# Substitutions in a nanobody against nucleoside 2-deoxyribosyltransferase

The target is nucleoside 2-deoxyribosyltransferase from the Terrabacteria group.

Target sequence: MTRVFLSIKYHADERNRARIEAILSALEQNGFTAICIVRDVEQWGRIQFDANELMAHTFAAIDASDLVIVDLTEKGVGVGIEAGYAHAKRIPIVTLAQRGADISTTLQGISRDVIFYNEPGDLALLFAEMKGIKRRESKH

Starting nanobody, numbered sequentially rather than by an antibody scheme: QLQLVESGGGLVQAGGSLRLSCTASGSASSMGWFRQGPGKEREFVAVINLRTGDTYYVDSVKGRFTISRDNAKNTLYLQMNSLKSEDTAVYYCAASIKNNNGLIYWGKGTRVTVSS

Backbone model:
Amino acid sequence: MTRVFLSIKYHADERNRARIEAILSALEQNGFTAICIVRDVEQWGRIQFDANELMAHTFAAIDASDLVIVDLTEKGVGVGIEAGYAHAKRIPIVTLAQRGADISTTLQGISRDVIFYNEPGDLALLFAEMKGIKRRESKH
Amino acid sequence: QLQLVESGGGLVQAGGSLRLSCTASGSASSMGWFRQGPGKEREFVAVINLRTGDTYYVDSVKGRFTISRDNAKNTLYLQMNSLKSEDTAVYYCAASIKNNNGLIYWGKGTRVTVSS
Repeated sequence: MTRVFLSIKYHADERNRARIEAILSALEQNGFTAICIVRDVEQWGRIQFDANELMAHTFAAIDASDLVIVDLTEKGVGVGIEAGYAHAKRIPIVTLAQRGADISTTLQGISRDVIFYNEPGDLALLFAEMKGIKRRESKH
Repeated sequence: QLQLVESGGGLVQAGGSLRLSCTASGSASSMGWFRQGPGKEREFVAVINLRTGDTYYVDSVKGRFTISRDNAKNTLYLQMNSLKSEDTAVYYCAASIKNNNGLIYWGKGTRVTVSS
């Protein structure tokens, strides 16, 4: 089963929670095992971590993943760090954004694909095409 | 450019069955069914990857609905069994083409009404 890390901007007031949940639901409906730090590690603020502990959890989750999905509808420093880490680890990256969002050429340059969507629920159709993406193995 | 035409909707009593059809004007990479109930947002129902044959369903329809295809006719089906009043919705056929920047093609929809 393909393990997917969702990298997406976090808001302490949870104003994008519905978007996060819709993307995760679309992944899980397509048979992916999805992890998102805010949902699964911080549990929407119920569990608080020091910054260094949070980043250790984040990198461990990425290390355990076969694919990283980056939603760039909203840009953020954390999203960029997570994408850079995944790229360095040779984990494939797919970038998503709501249609109309201004997306980074830096992220486009390290992404296997860029997908624009109108509504996050529509991603269930688009994610059906992502089965079979494999993590690159290290070689000498 | 890709056109989708649904048919097969109608009025049915709870516990009954209907089969929806969707004919596409050309080839697609994936096709699926979405639905929009009264006062609700559109929701995912089922999808099939047309290259691999893999299918996925929303939990509320698993075991009751079956998505299938006839590639020779570019036709997608949704067999709906054991229908419940909460299945009442307009059902939309949707299709995507690989590497088309996330564009989704939508049919006009077909209405399904499940009466108690």

All structures and binding outcomes here are computed predictions, with no measurements behind them.

## Design 1: S29H

Binder S29, in CDR1, only grazes target E129. The predicted affinity of the S29H variant comes out behind that of the starting design, which remains the running best. H29 rests against E129, and binder Y56 gains a hydrogen bond to the backbone of target N30. These added contacts do not explain the decline.

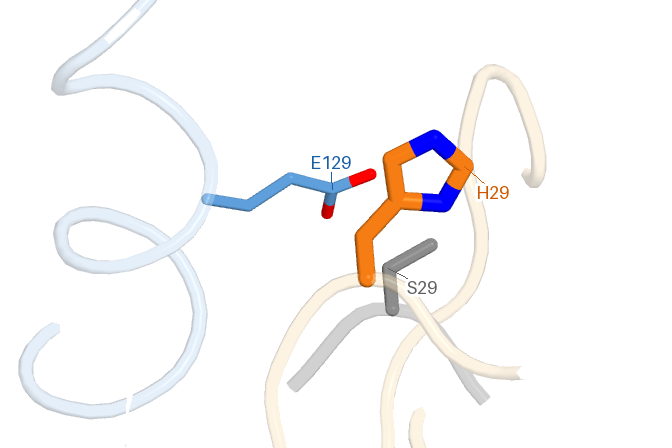
S29H beside target E129, with the old side chain in gray, the new one in orange and the target in blue. The close-ups each come from a single predicted structure, whose polar contacts are dashed; some don't hold up in repeat predictions, and the text doesn't count them.

## Design 2: S96F and I97T

Both positions lie in CDR3, where S96 leans on target L125 and I97 has no lasting contact. In the double variant, the modelled bond with the target is weaker than in the running best.

F96 reaches target I115, L125, L126 and E129, and the loop's other contacts shift. Binder K98 pairs with target D113, binder N101 trades its hydrogen bond to target R99 for bonds to V114 and F116, and binder I104 loses target L126. The large ring may displace its neighbors, though its effect cannot be separated from that of I97T.

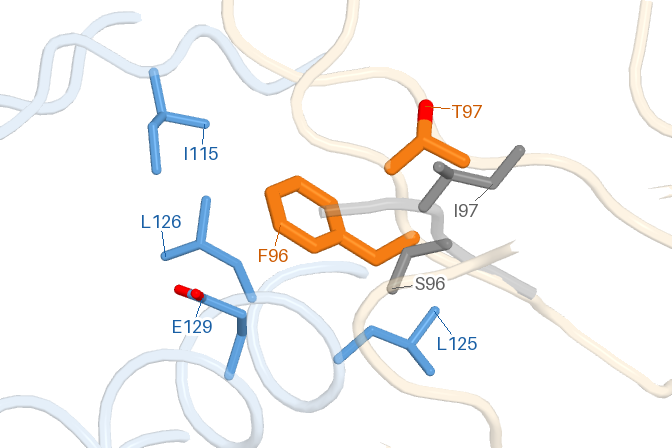
S96F and I97T, with target I115, L125, L126 and E129.

## Design 3: I104S

Binder I104, late in CDR3, sits against D122, L125 and L126 on a target helix. I104S, when placed in the running best, shifts predicted binding very unfavorably. No reliable bound arrangement emerges. Serine is probably too small and polar to cover the two leucines as isoleucine does.

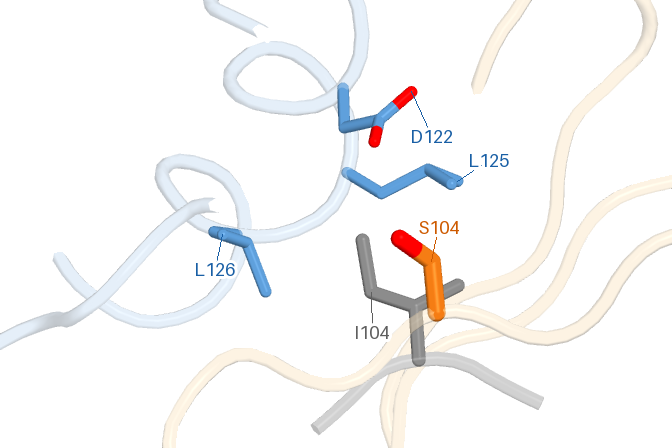
The I104S site, with target D122, L125 and L126.

## Design 4: G102N

G102, in CDR3, makes only glancing contact with target R99, I115, F116 and L126. Set against the running best, the G102N variant comes out ahead in computed affinity and is carried forward.

N102 nestles against I115 and L126, hydrogen-bonds to the backbone of F116, and uses its own backbone to bond to R99. Asparagine appears to fill a gap between the target's strand and helix, with an amide suited to the strand's available backbone groups.

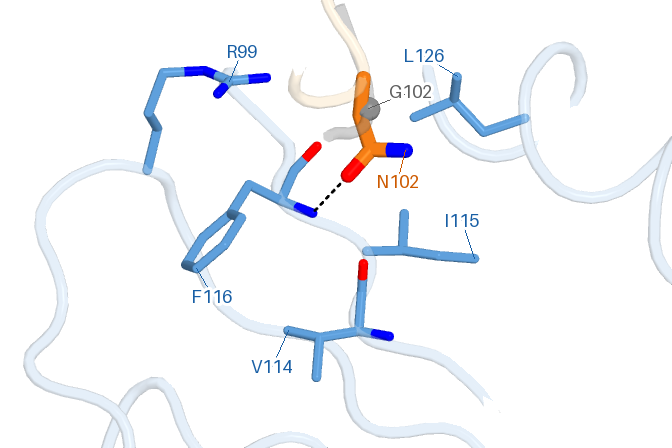
G102N among target R99, V114, I115, F116 and L126.

## Design 5: S29H and I104M

Binder S29 brushes target E129, while binder I104 covers target D122, L125 and L126. With both substitutions, the bond with the target is predicted to be far weaker than in the running best. The nanobody cannot be placed with confidence. S29H alone is unfavorable in design 1 but still gives a defined complex, so the flexible, unbranched methionine may add to the damage. This design does not isolate it.

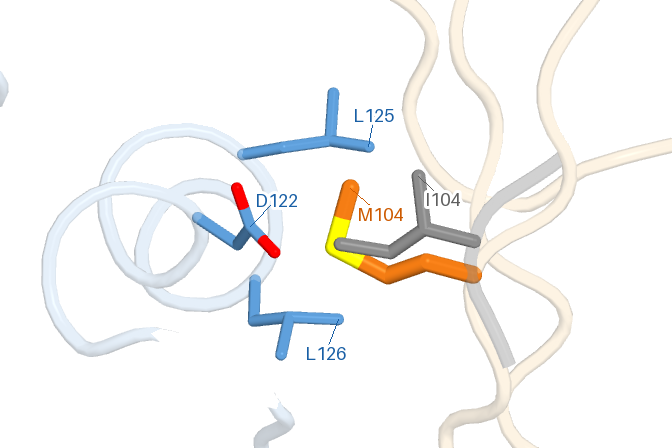
The I104M site, with target D122, L125 and L126.

## Design 6: Y56H

Y56, just after CDR2, lies against target Q29, N30, G31 and K131 and hydrogen-bonds to K131. Placing Y56H in the running best shifts modelled binding favorably, so it joins G102N.

H56 keeps the contacts with Q29 and N30 and hydrogen-bonds to the backbone of N30 instead. The smaller ring may position a polar group better at this helix end. Tyrosine makes that bond too in design 1, so the bond alone is unlikely to be the whole reason.

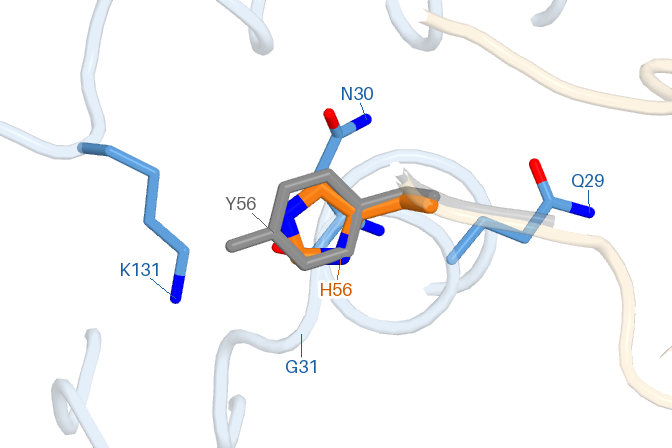
Y56H with target Q29, N30, G31 and K131.

## Design 7: L103E

L103, in CDR3, has only marginal contact with target R99. The expected affinity of the L103E variant falls behind that of the running best. E103 does form a salt bridge with R99, but the pairing may not repay the cost of stripping water from the charges, or the loop may prefer a nonpolar residue here.

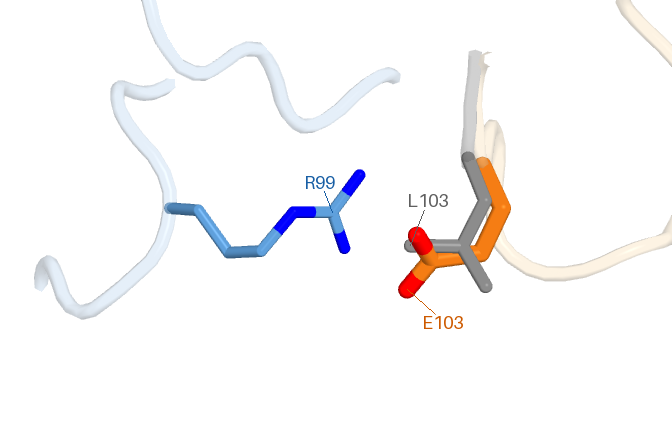
L103E beside target R99.

## Design 8: A95E and N101Y

A95, near the base of CDR3, skims target L125, and the backbone of binder N101 hydrogen-bonds to target R99. In this variant, the computed bond with the target is much weaker than in the running best.

Both new residues keep those contacts. Elsewhere, binder F34 and W106 lose target D122, and binder N102 loses its bond to target F116, although binder S29 and S30 gain hydrogen bonds to target E129 and L125, respectively. The nanobody seems to shift on the helix, and either substitution could be responsible.

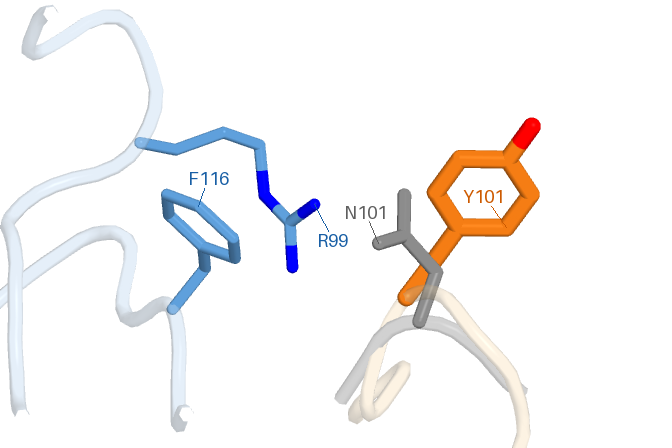
N101Y with target R99 and F116.

## Design 9: N49H

N49, in CDR2, hydrogen-bonds to the backbone of target A128. N49H, introduced into the running best, shifts predicted binding unfavorably. H49 touches A128 and E129, and both it and binder S29 hydrogen-bond to target E129. However, the backbone bond is gone, and binder V47 loses contact with A128. The compact amide probably fits this part of the helix better than a ring.

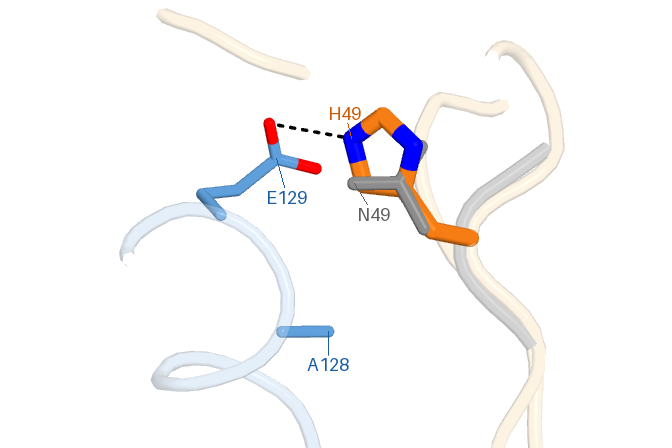
N49H with target A128 and E129.

## Design 10: V47W

V47, on the strand leading into CDR2, meets target L125 and A128. The modelled affinity of the V47W variant comes out far behind that of the running best. The prediction yields no trustworthy complex. Valine already reaches the helix, so there is probably no room for an indole ring.

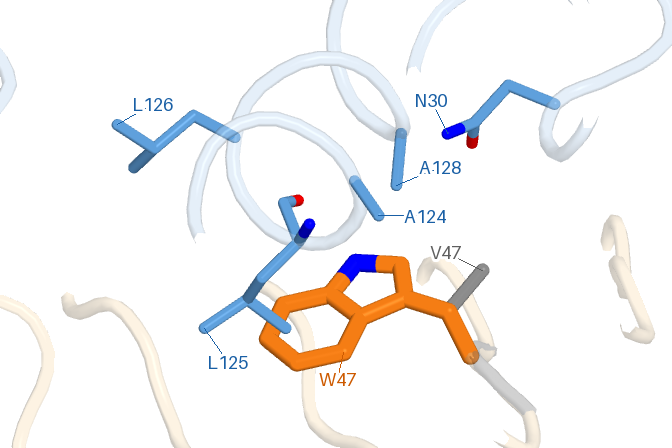
V47W laid onto the earlier design's pose, with target N30, A124, L125, L126 and A128.

## Design 11: L103P

Binder L103 just reaches target R99 and sits between the contact residues N102 and I104. In the L103P variant, the bond with the target is expected to be weaker than in the running best.

P103 makes no persistent contact. N102 loses target L126 and its bond to F116, and I104 loses target D122, while binder K98 gains a salt bridge to target D113. Proline's restricted backbone likely pulls both neighbors out of position.

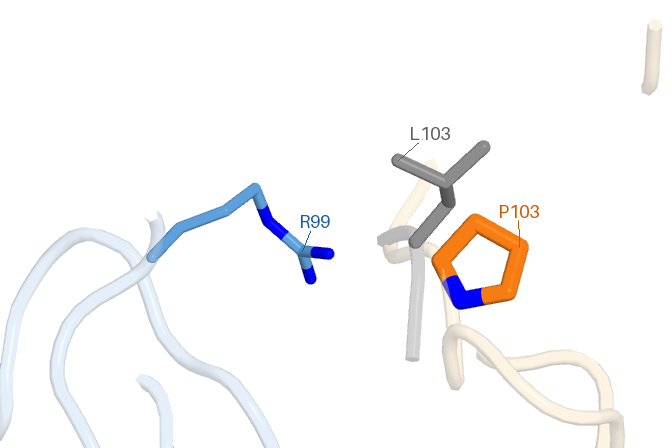
L103P beside target R99.

## Design 12: S30A and L103I

S30, in CDR1, hydrogen-bonds to target E129, and binder L103 lightly touches target R99. Together, S30A and L103I shift computed binding favorably. The running best now carries S30A, Y56H, G102N and L103I.

A30 gives up the hydrogen bond and only grazes target L125, A128 and E129, while I103 remains at the fringe of R99. The contacts do not account for the gain, and neither substitution can be credited alone.

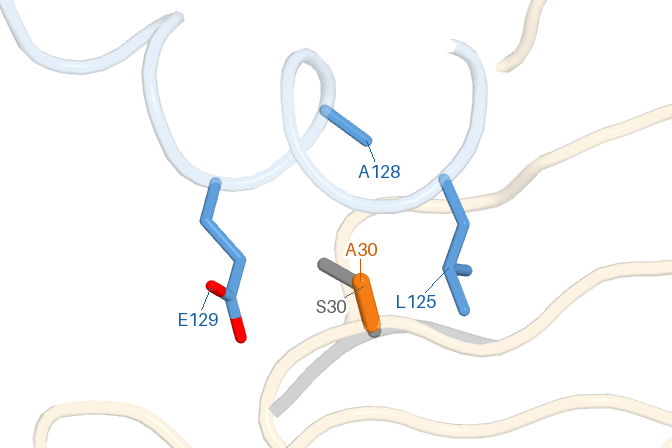
S30A with target L125, A128 and E129.

## Design 13: N101G

N101, in CDR3, hydrogen-bonds through its backbone to target R99. The predicted affinity of the N101G variant comes out about even with that of the running best, which keeps N101. Glycine makes the same backbone bond, suggesting that the asparagine side chain contributes little.

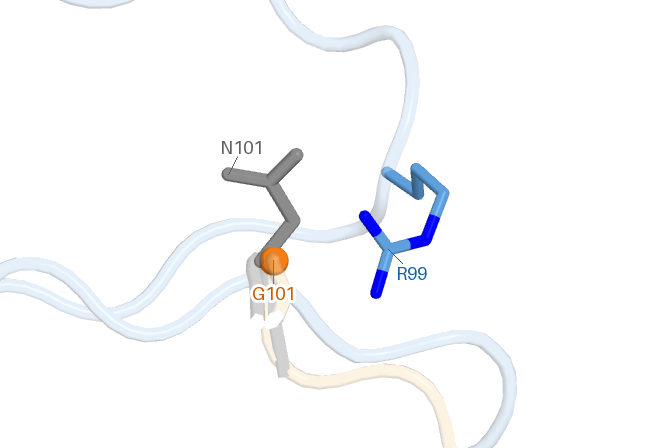
N101G beside target R99.

## Design 14: N102G

Binder N102 contacts target I115 and L126 and hydrogen-bonds to R99 and F116. With the starting glycine restored, the modelled bond with the target is weaker than in the running best. Only the backbone bond to R99 survives. Together with design 4, this points to the asparagine side chain as the useful feature at this position.

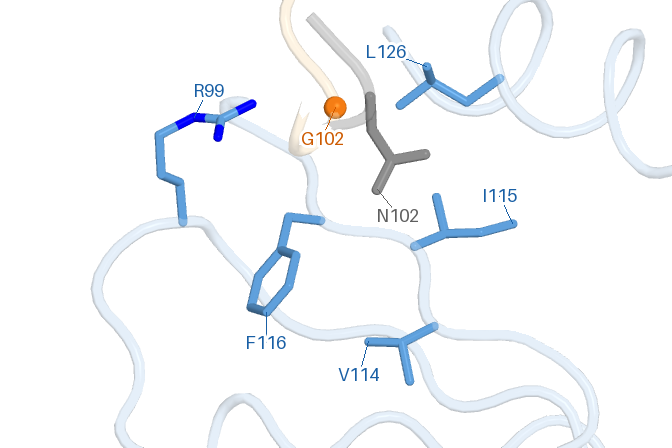
N102G among target R99, V114, I115, F116 and L126.

## Design 15: H56Y and I103P

Binder H56 touches target N30 and K131 and bonds to the N30 backbone, while binder I103 brushes target R99. This pair of substitutions, placed in the running best, shifts predicted binding sharply for the worse.

Y56 spreads over target Q29, N30, G31 and K131 without the backbone bond. As in design 11, binder N102 loses target L126 and its bond to F116, and binder K98 pairs with target D113. Designs 6 and 11 suggest that both substitutions contribute, in unknown shares.

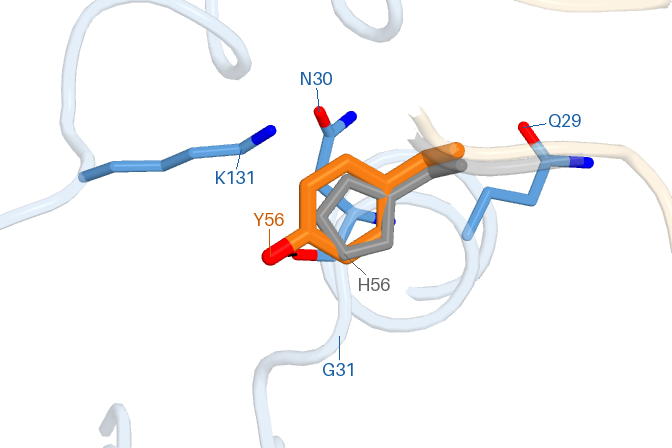
H56Y with target Q29, N30, G31 and K131.

## Design 16: S96D

In the running best, S96 of CDR3 rests on target L125 and hydrogen-bonds to E129. The computed affinity of the S96D variant comes out far behind. D96 touches target L125 and L126 but brings its negative charge close to E129. Replacing a hydrogen bond with repulsion is the likely cause, and a new bond from binder S29 to E129 does not compensate.

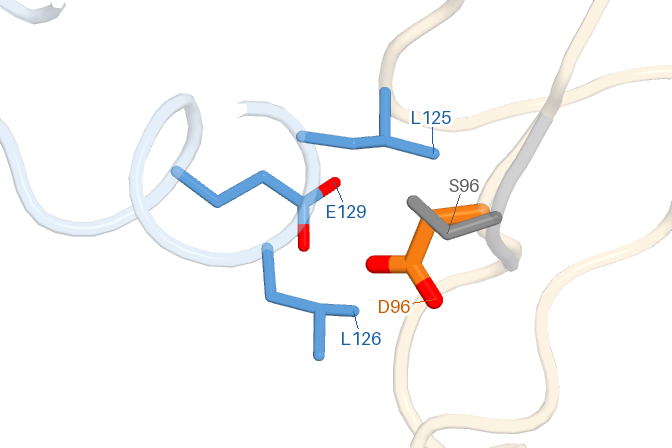
S96D with target L125, L126 and E129.

## Design 17: A94W and K98E

In CDR3, A94 has faint contact with target L125, as K98 does with target E129. In the double variant, the predicted bond with the target is far weaker than in the running best. No dependable binding geometry is found. Tryptophan may crowd the base of the loop, and glutamate may repel E129, but the two effects cannot be separated.

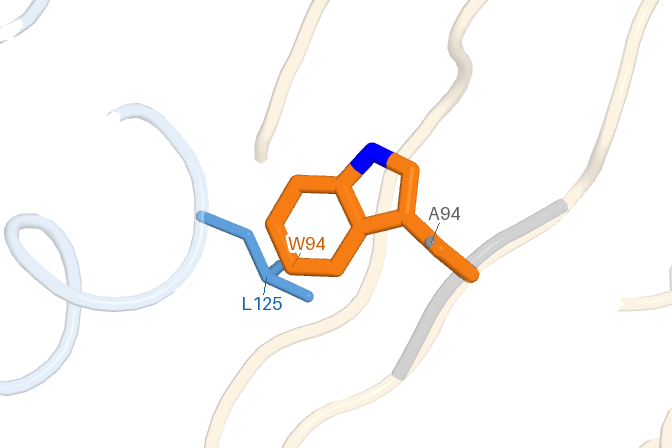
A94W laid onto the earlier design's pose, with target L125.

## Design 18: N49L

Binder N49 links CDR2 to the backbone of target A128 by a hydrogen bond. N49L, when placed in the running best, causes a large unfavorable shift in modelled binding. L49 lies against target E129, to which binder S29 gains a hydrogen bond. Leucine is close to asparagine in size, but its side chain cannot hydrogen-bond. As with N49H, losing the bond to A128 is the likely cost.

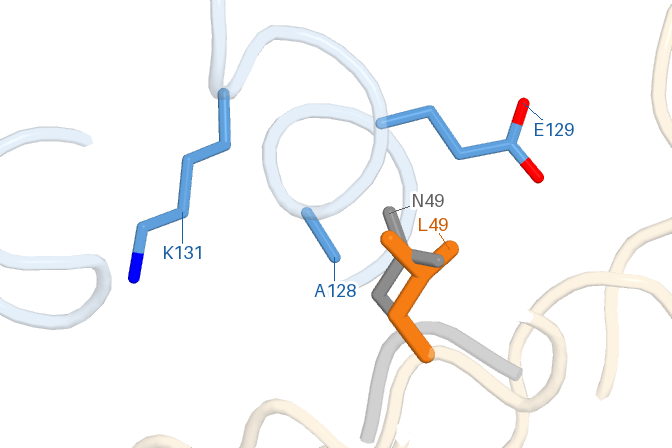
N49L with target A128, E129 and K131.

## The overall best design

Design 12 is the overall best, carrying S30A, Y56H, G102N and L103I. It is predicted to bind far better than the starting nanobody, and its interface is modelled with confidence.

Final sequence: QLQLVESGGGLVQAGGSLRLSCTASGSASAMGWFRQGPGKEREFVAVINLRTGDTHYVDSVKGRFTISRDNAKNTLYLQMNSLKSEDTAVYYCAASIKNNNNIIYWGKGTRVTVSS

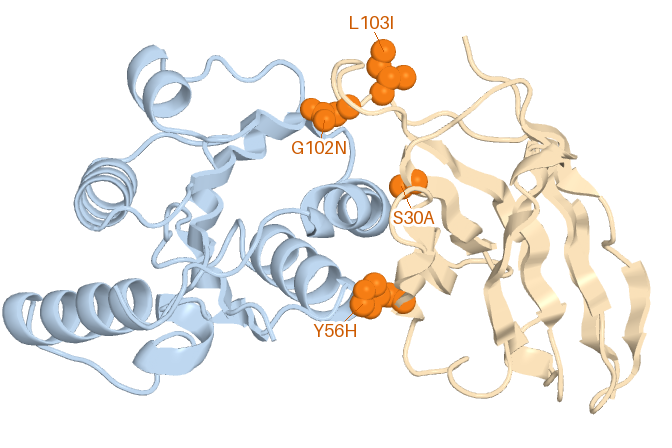
The whole final complex, with the target in pale blue, the binder in pale orange and the side chains that differ from the start as orange spheres.

## What this target wants from a binder

The predictions favor a close-fitting, largely nonpolar surface over the target helix around L125. Binder F34, V47, I104 and W106 supply it, F44 spans target Q29 and A124, and R42 forms a salt bridge with target D122. Of these binder positions, only 47 and 104 are varied, and both favor their original branched aliphatic side chains.

Around that core, the predictions favor compact polar side chains that bond to the target's backbone: binder N49 to A128, H56 to N30 and N102 to F116. Binder position 96 does best with a small, neutral serine beside target E129. Position 101 acts through its backbone and tolerates glycine, while A30 and I103 are supported only as a pair.

The models disfavor bulk at binder position 47 and possibly at 94 and 96, acidic residues at 96 or 103, proline at 103, serine at 104, and loss of the amide at 49 or 102. Extra contacts are a poor guide by themselves, since several designs gain a salt bridge or hydrogen bond and still lose predicted affinity.